Nanobody mutations against an LLM class flavin-dependent oxidoreductase

The starting design was a 121-residue nanobody that sat against loops and a short helical stretch of an LLM class flavin-dependent oxidoreductase from Actinomycetes. All structures and outcomes here were computed, not measured, with each design judged at its predicted interface.

Target: MRPFRFGVALVAPGSRAEWMDKCRKAEDLGYDVVGVVDHLGRVAPVPALLLAAEATERVRLNTYVLNASFHNPVLLARDLAGLDQFTGGRLEVGIGAGYVRAEFEAAGIEWGTPGQRFDRVVRAVTELERAHEPRPPLLLGGRGDRMLTFAAEHADTIAFTGTAPGAAEGRLALAGPAARAPPGGRG

Starting nanobody: QVQLQESGGGLVQAGGSLRLSCAASGRTSGTDAMGWFRQAPGTEREFVAAIWVDNGGAYYADSVKGRFTISIDKAKNTVYLQMNSLKPEDTAVYYCAAIELKGFDGADDYWGQGTQVTVSS

In silico complex, binder last:
């Protein structure tokens, strides 16, 4: 039994071939998970992970992490279902509240209060659970008591602080898919 | 502890062009993105444009898309805002910002002192 899986959060470069080679290399190096960040000015997770799936055979593919505010939750659930299907069930879903106000302004999305942004995460997870049975493994990003409590109850995967996604690439240490919610252990 | 110094502001006629510069100094290794914000009197500061330091990916406010271009010279730690087809509503103090991401749900913003852009009709 392994206590952790190791992954890498990647930013897709400008060309298809370079991105596919990068994904292939990550798999060849033995990473368990390839994650793609969700930021404006970057290639979005869904298209990037479809190409990553084409370039690889075994690695898990993670939306690491989706900004819940960027997406209509029903339409996001539809896109994730297709991504899971076309990746042969290798999808793992990371969702967070979003933390770069400039991106919200650029996209014309209301920044909102921290509670409103949290509520958008809850809606995204709810629609994912409604649309997927069984649901893909879930990772929740964020801080604060409400998010941590929600993650303890709903998330399957926990990322440690040294693996938090920034704008840049980084290594991930993930507990899962065998990971469960902390001792409150409700399914 | 990044320090930001804007330059290039001034008075320009509508339809004209202006290029702003922002030189970053001090501790720059933690900066993930750089950008421009602006504030006209009696309004809240609003986003204009931002660029990711690592690969140059950029994004813009709707009000400036197609007219403004942000770019970065990593060797000089300097970000530029090329402003074309300027309108009177672009009149504002323009602030450079450095954005340091702190994990999933946090960012620190560091600000310059601003440079005035005035667009006359």
């Amino acid at each position: 039994m392994r206590p952790f899986r190791f992954g890498v959060a990647l930013v897709a470069p400008g060309s298809r071939a370079e991105w596919m080679d990068k994904c292939r290399k990550a798999e060849d190096l033995g990473y368990d998970v390839v994650g793609v960040v969700d930021h404006l000015g970057r290639v979005a997770p869904v298209p990037a992970l479809l190409l990553a799936a084409e370039a690889t055979e075994r690695v898990r593919l993670n939306t690491y992490v989706l900004n819940a505010s960027f997406h209509n939750p029903v339409l996001l659930a539809r896109d994730l279902a297709g991504l899971d299907q076309f990746t042969g069930g290798r999808l793992e879903v990371g969702i967070g509240a979003g933390y770069v106000r400039a991106e919200f302004e650029a996209a014309g999305i209301e920044w909102g209060t921290p509670g409103q942004r949290f509520d958008r995460v809850v809606r995204a997870v709810t629609e994912l659970e409604r649309a997927h049975e069984p649901r893909p493994p879930l990772l929740l990003g964020g801080r604060g008591d409400r998010m941590l409590t929600f993650a303890a109850e709903h998330a399957d995967t926990i990322a440690f602080t040294g693996t938090a996604p920034g704008a840049a690439e980084g290594r991930l240490a993930l507990a899962g898919p065998a990971a469960r919610a902390p001792p409150g252990g409700r399914g | 502890q990044v320090q930001l110094q804007e330059s290039g502001g001034g008075l320009v006629q509508a339809g004209g062009s202006l290029r702003l510069s922002c030189a970053a100094s001090g501790r720059t290794s933690g900066t993930d993105a750089m950008g421009w914000f602006r504030q006209a009197p009696g309004t809240e500061r609003e986003f204009v444009a931002a660029i990711w330091v690592d690969n140059g990916g950029a994004y813009y406010a709707d009000s400036v898309k197609g007219r403004f271009t942000i770019s970065i010279d990593k060797a000089k730690n300097t970000v530029y805002l090329q402003m074309n087809s300027l309108k009177p509503e672009d009149t504002a103090v323009y602030y450079c910002a450095a954005i340091e991401l702190k994990g999933f749900d946090g960012a620190d913003d560091y600000w310059g002192q601003g440079t005035q852009v005035t667009v006359s009709s």

Numbering runs sequentially along each chain, not by an antibody scheme. The binder's framework F47 and CDR2 Y59 lay against the target's helix around A102 and A106. Also in CDR2, W52, D54 and N55 gathered around target R42. In CDR3, L101 packed against target Y99, F104 against Y64, V65 and G141, and D105 formed a salt bridge with R143. This design served as the first lead.

D32E/D54Y was computed against the current lead and came out strongly negative for binding. No reliable pose emerged. Binder D32 in CDR1 had only grazed target A167, whereas D54 had paired with target R42. Losing that charge pair may have mattered, but the mutations were not separated.

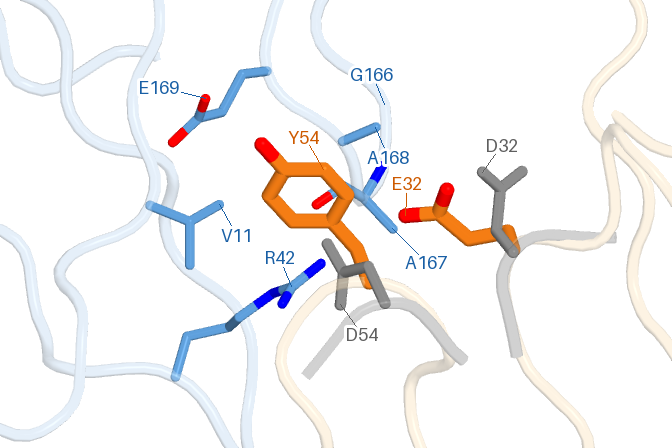
D32E/D54Y laid onto the earlier pose near target R42 and A167, with old side chains gray, new ones orange and target residues blue. These views use one predicted model apiece and draw its polar contacts as dashes; the description keeps to bonds found in a majority of the models.

After G103I, the binder was predicted to hold the target far more loosely than the current lead, with no dependable pose. This CDR3 glycine had just brushed target Y99. A branched side chain may have crowded the loop or prevented a bend that glycine allows.

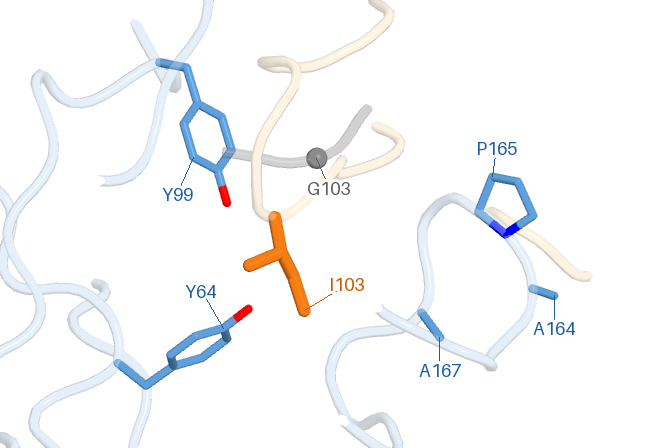
G103I with target Y64, Y99 and P165.

Introducing W52L/N55D was expected to weaken binding greatly, and the complex could not be placed with confidence. Binder W52 had packed against target H39 and R42 and hydrogen-bonded to the L40 backbone, while N55 had hydrogen-bonded to R42. Leucine lacks tryptophan's broad ring and hydrogen-bond donor, though either mutation could have contributed.

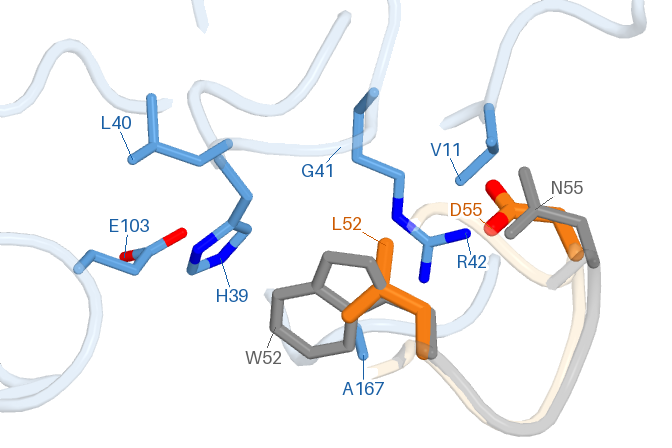
W52L/N55D laid onto the earlier pose beside target H39, L40 and R42.

In the D105Y variant, predicted recognition was much poorer than in the current lead, and the pose was uncertain. The binder's aspartate had engaged both the backbone and the charged side chain of target R143. A bulky, neutral tyrosine probably could not reproduce that fit.

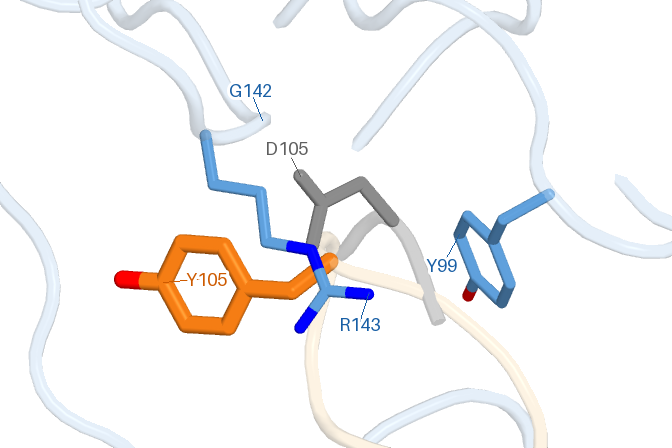
D105Y with target Y99, G142 and R143.

The computed effect of D32V/A107W on binding was heavily negative, with no credible pose. Binder D32 and A107 had made only glancing contact with target A167 and Y99, respectively. Tryptophan might have been too large for this CDR3 site, but the old contacts did not settle the cause.

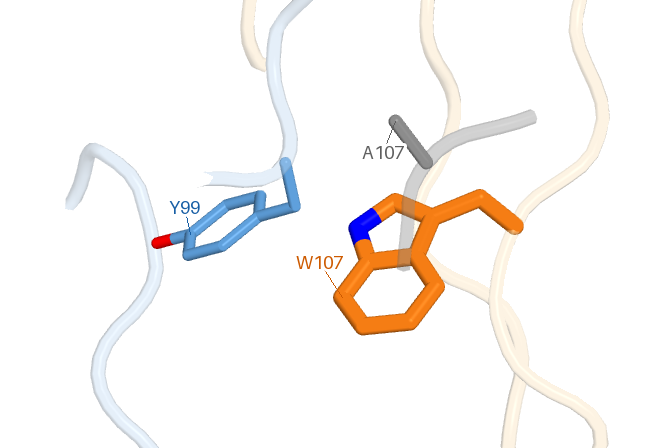
A107W laid onto the earlier pose next to target Y99.

With A58L, the modelled hold on the target was far looser than the current lead's, and no trustworthy pose was found. Binder A58 in CDR2 had scarcely reached target G41, so its contacts did not explain the loss.

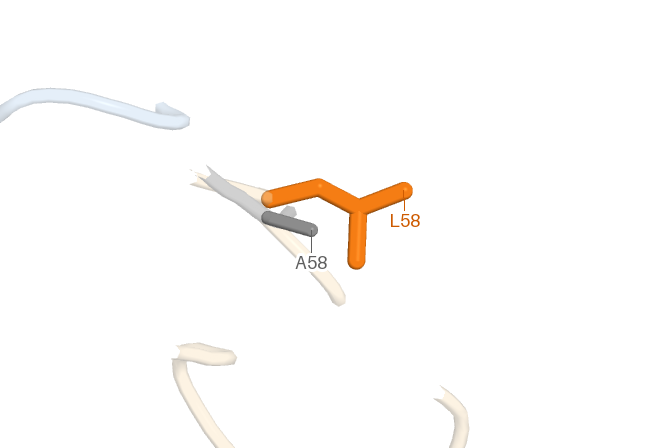
A58L laid onto the earlier pose, with no target residue close enough to be drawn.

Adding Y59R/F104L was predicted to weaken binding sharply and left the pose unresolved. Binder Y59 had covered target L40, A102, E103 and A106, and F104 had rested on Y64, V65 and G141. Both aromatic rings went at once, so neither could be blamed alone.

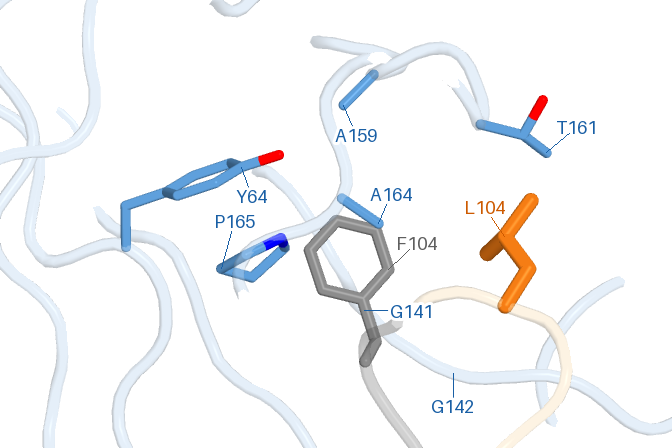
F104L laid onto the earlier pose near target Y64, G141 and T161.

For Y59L alone, computed recognition fell far below the current lead's, again without a reliable pose. Leucine kept the position hydrophobic, which suggested that the patch between target L40 and the helix needed tyrosine's reach or flat face as well.

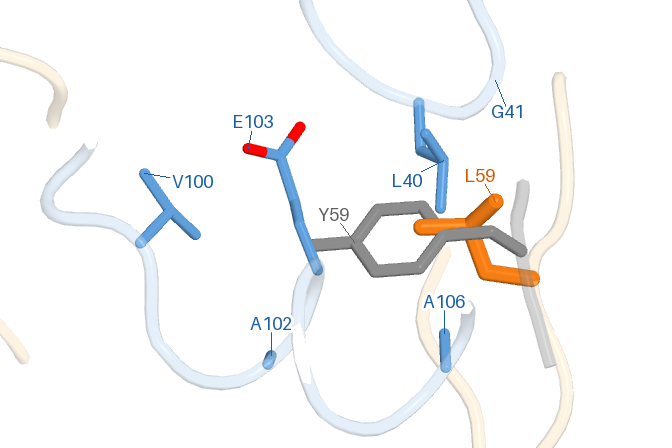
Y59L with target L40, A102, E103 and A106.

D32N/Y59R was computed to be strongly negative for binding and gave no convincing pose. Binder D32 had little contact to lose, while arginine replaced the Y59 ring with a flexible, charged chain on a largely nonpolar patch. That seemed the likelier cause, although it was not isolated.

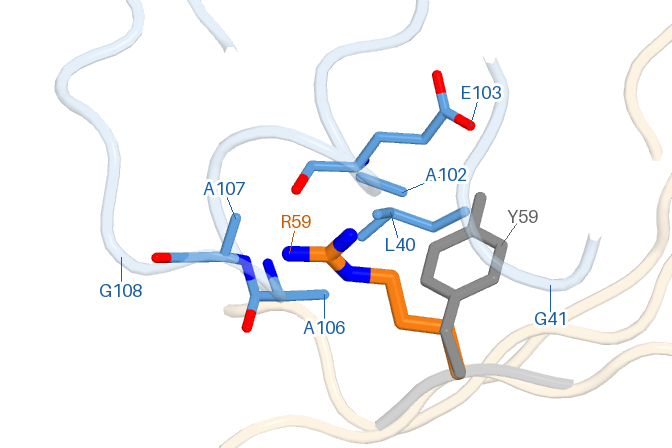
Y59R laid onto the earlier pose beside target L40, A102, E103 and A106.

After A107L, the binder was predicted to hold the target more tightly than the current lead. Alanine had only skimmed target Y99, whereas leucine packed against both Y99 and V100. Binder G103 also gained a backbone hydrogen bond to Y99, and F104 reached target T161. A medium-sized hydrophobic side chain apparently filled space that alanine left open, without tryptophan's bulk. This design became the current lead, and A107L was carried forward.

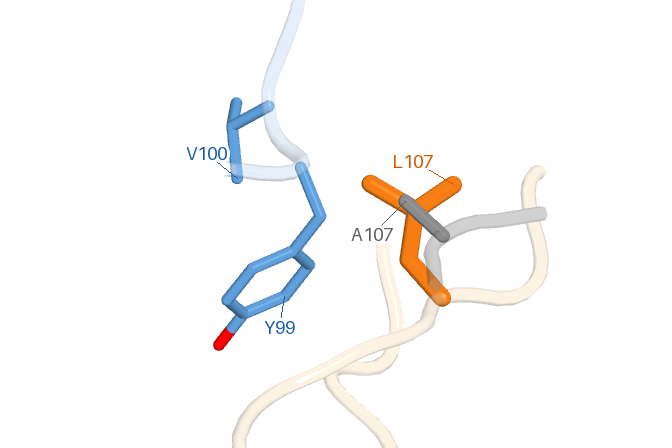
A107L with target Y99 and V100.

Introducing Y59L/G106Y was expected to weaken binding considerably. Binder L59 still met target L40, E103 and A106 but no longer A102. In CDR3, Y106 packed against target R143, where glycine had only brushed Y99. Binder D105 gained a hydrogen bond to the R143 backbone, while F104 lost target T161. The result agreed with Y59L alone and left the effect of G106Y unknown.

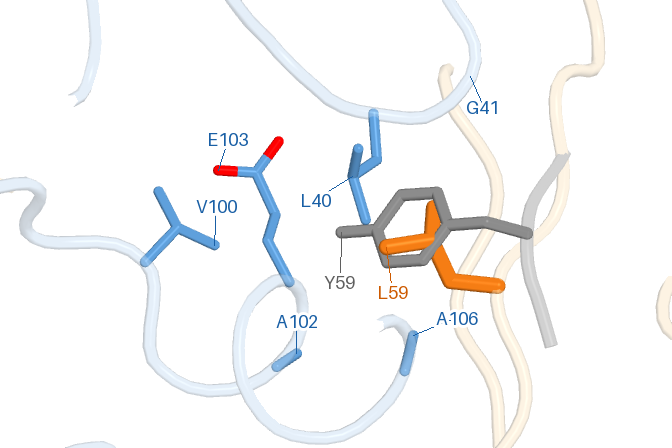
Y59L with target L40, V100, A102, E103 and A106.

In the W52Y/F104I variant, predicted recognition was far poorer than in the current lead, and no firm pose emerged. Binder W52 had lain along target H39 to R42, and F104 against Y64, G141 and T161. A smaller ring at one site and a branched chain at the other may each have fitted less well.

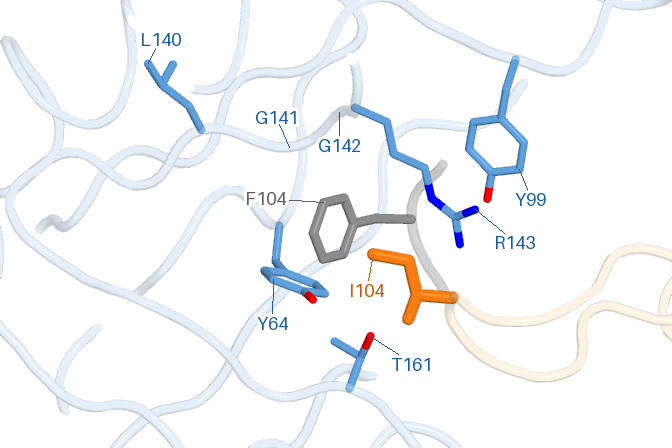
F104I laid onto the earlier pose near target Y64, G141 and T161.

N55D/G106Q was computed against the current lead and came out positive for binding. Binder N55 had by then only grazed target V11, A12 and R42, but D55 packed against V11 and formed a salt bridge with R42. Binder Q106 hydrogen-bonded to target R143, where glycine had offered no side chain. Binder D105 traded its R143 salt bridge for a hydrogen bond to that residue's backbone, while W52 and F104 lost target G41 and T161, respectively. Acidic and polar groups plausibly suited the two arginines, which also pointed to W52L as the problem in W52L/N55D. Both mutations joined A107L in the new lead.

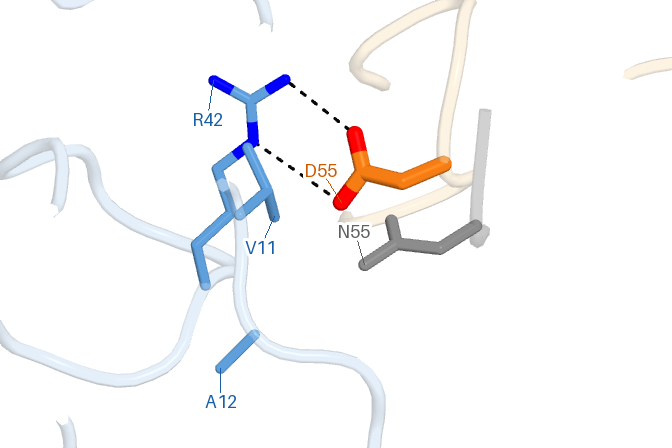
N55D with target V11, A12 and R42.

After Q106S, the binder was predicted to hold on about as tightly as the current lead. Serine lost the hydrogen bond to target R143 and only brushed Y99. That bond therefore seemed dispensable, hinting that N55D had supplied more of the preceding gain. The lead kept Q106.

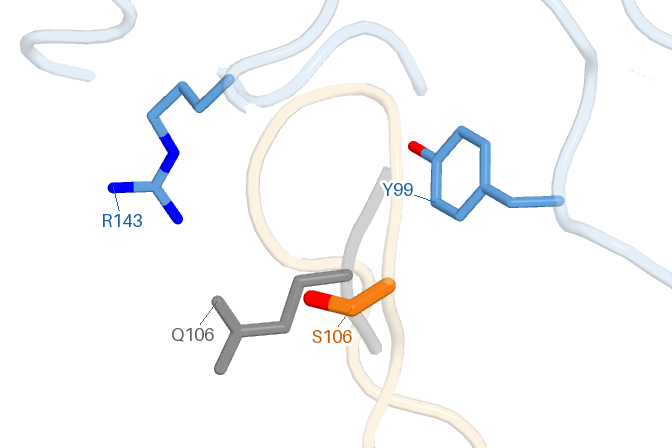
Q106S with target Y99 and R143.

Adding D32N/F104S was expected to weaken binding greatly. Binder F104 had packed against target Y64, V65, G141 and P165, but serine barely reached R143. Binder position 32 stayed peripheral, shifting from target A167 and A168 to P165. Elsewhere, binder F47 lost its backbone hydrogen bond to target E105, D55 left V11, and L101 moved from A167 to P165. Binder D54 gained a hydrogen bond to the target's A168 backbone. Loss of the ring's packing was the likeliest cause, though F104S was not tried alone.

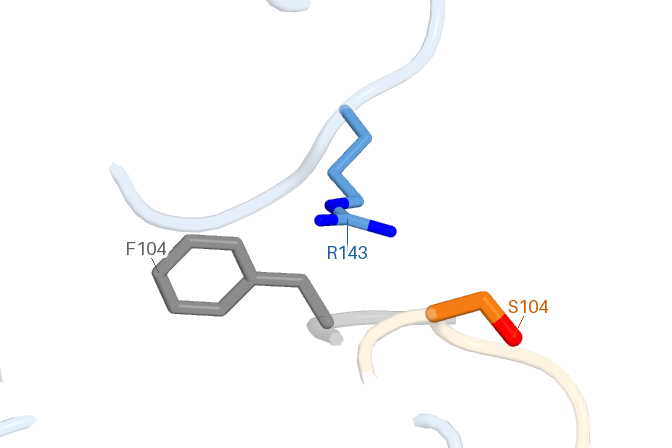
F104S near target R143, with the old binder laid onto the new pose.

In the W52S/I99M variant, modelled recognition was much poorer than in the current lead, with no dependable pose. Serine was probably too small to replace W52 against target H39, L40 and R42. Binder I99 in CDR3 had packed against target V100, so its replacement may also have contributed.

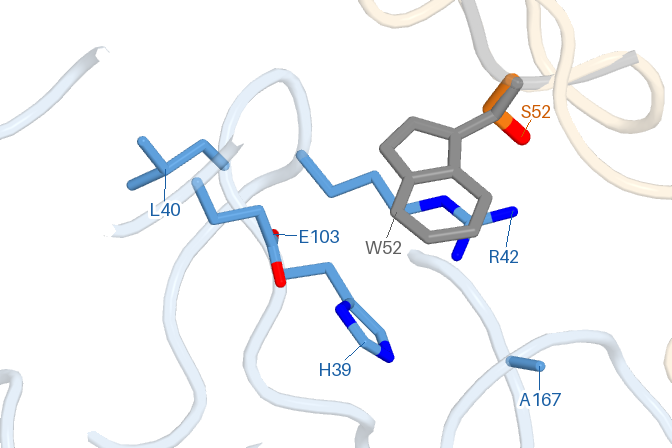
W52S laid onto the earlier pose beside target H39, L40 and R42.

The best design overall was N55D/G106Q/A107L. It had a confidently modelled interface and was predicted to bind far better than the starting design.

Final nanobody: QVQLQESGGGLVQAGGSLRLSCAASGRTSGTDAMGWFRQAPGTEREFVAAIWVDDGGAYYADSVKGRFTISIDKAKNTVYLQMNSLKPEDTAVYYCAAIELKGFDQLDDYWGQGTQVTVSS

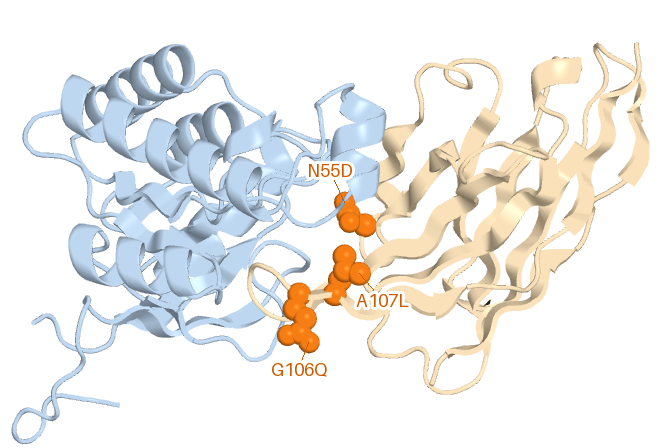
The final complex, with the target pale blue, the binder pale orange and side chains that differ from the start as orange spheres.

For this target, the predictions favored aromatic packing with acidic or polar partners for its arginines. Binder Y59 suited target L40 and the neighboring helix, where F47 also rested. W52 suited the H39 to R42 loop, and F104 the surface around Y64 and G141. Every design replacing Y59, W52 or F104 fared much worse, although only Y59 was changed alone. Target Y99 and V100 favored leucine at binder position 107, alongside I99 and L101. Target R42 appeared to favor aspartate at binder position 55, and R143 the retained D105, while position 106 accepted glutamine or serine.

The predictions argued against shrinking those aromatics, swapping D105 for tyrosine, or adding bulk at binder G103 or A58. Mutations at D32 and D54, and A107W, appeared only in poorly performing pairs, so their individual effects remained uncertain.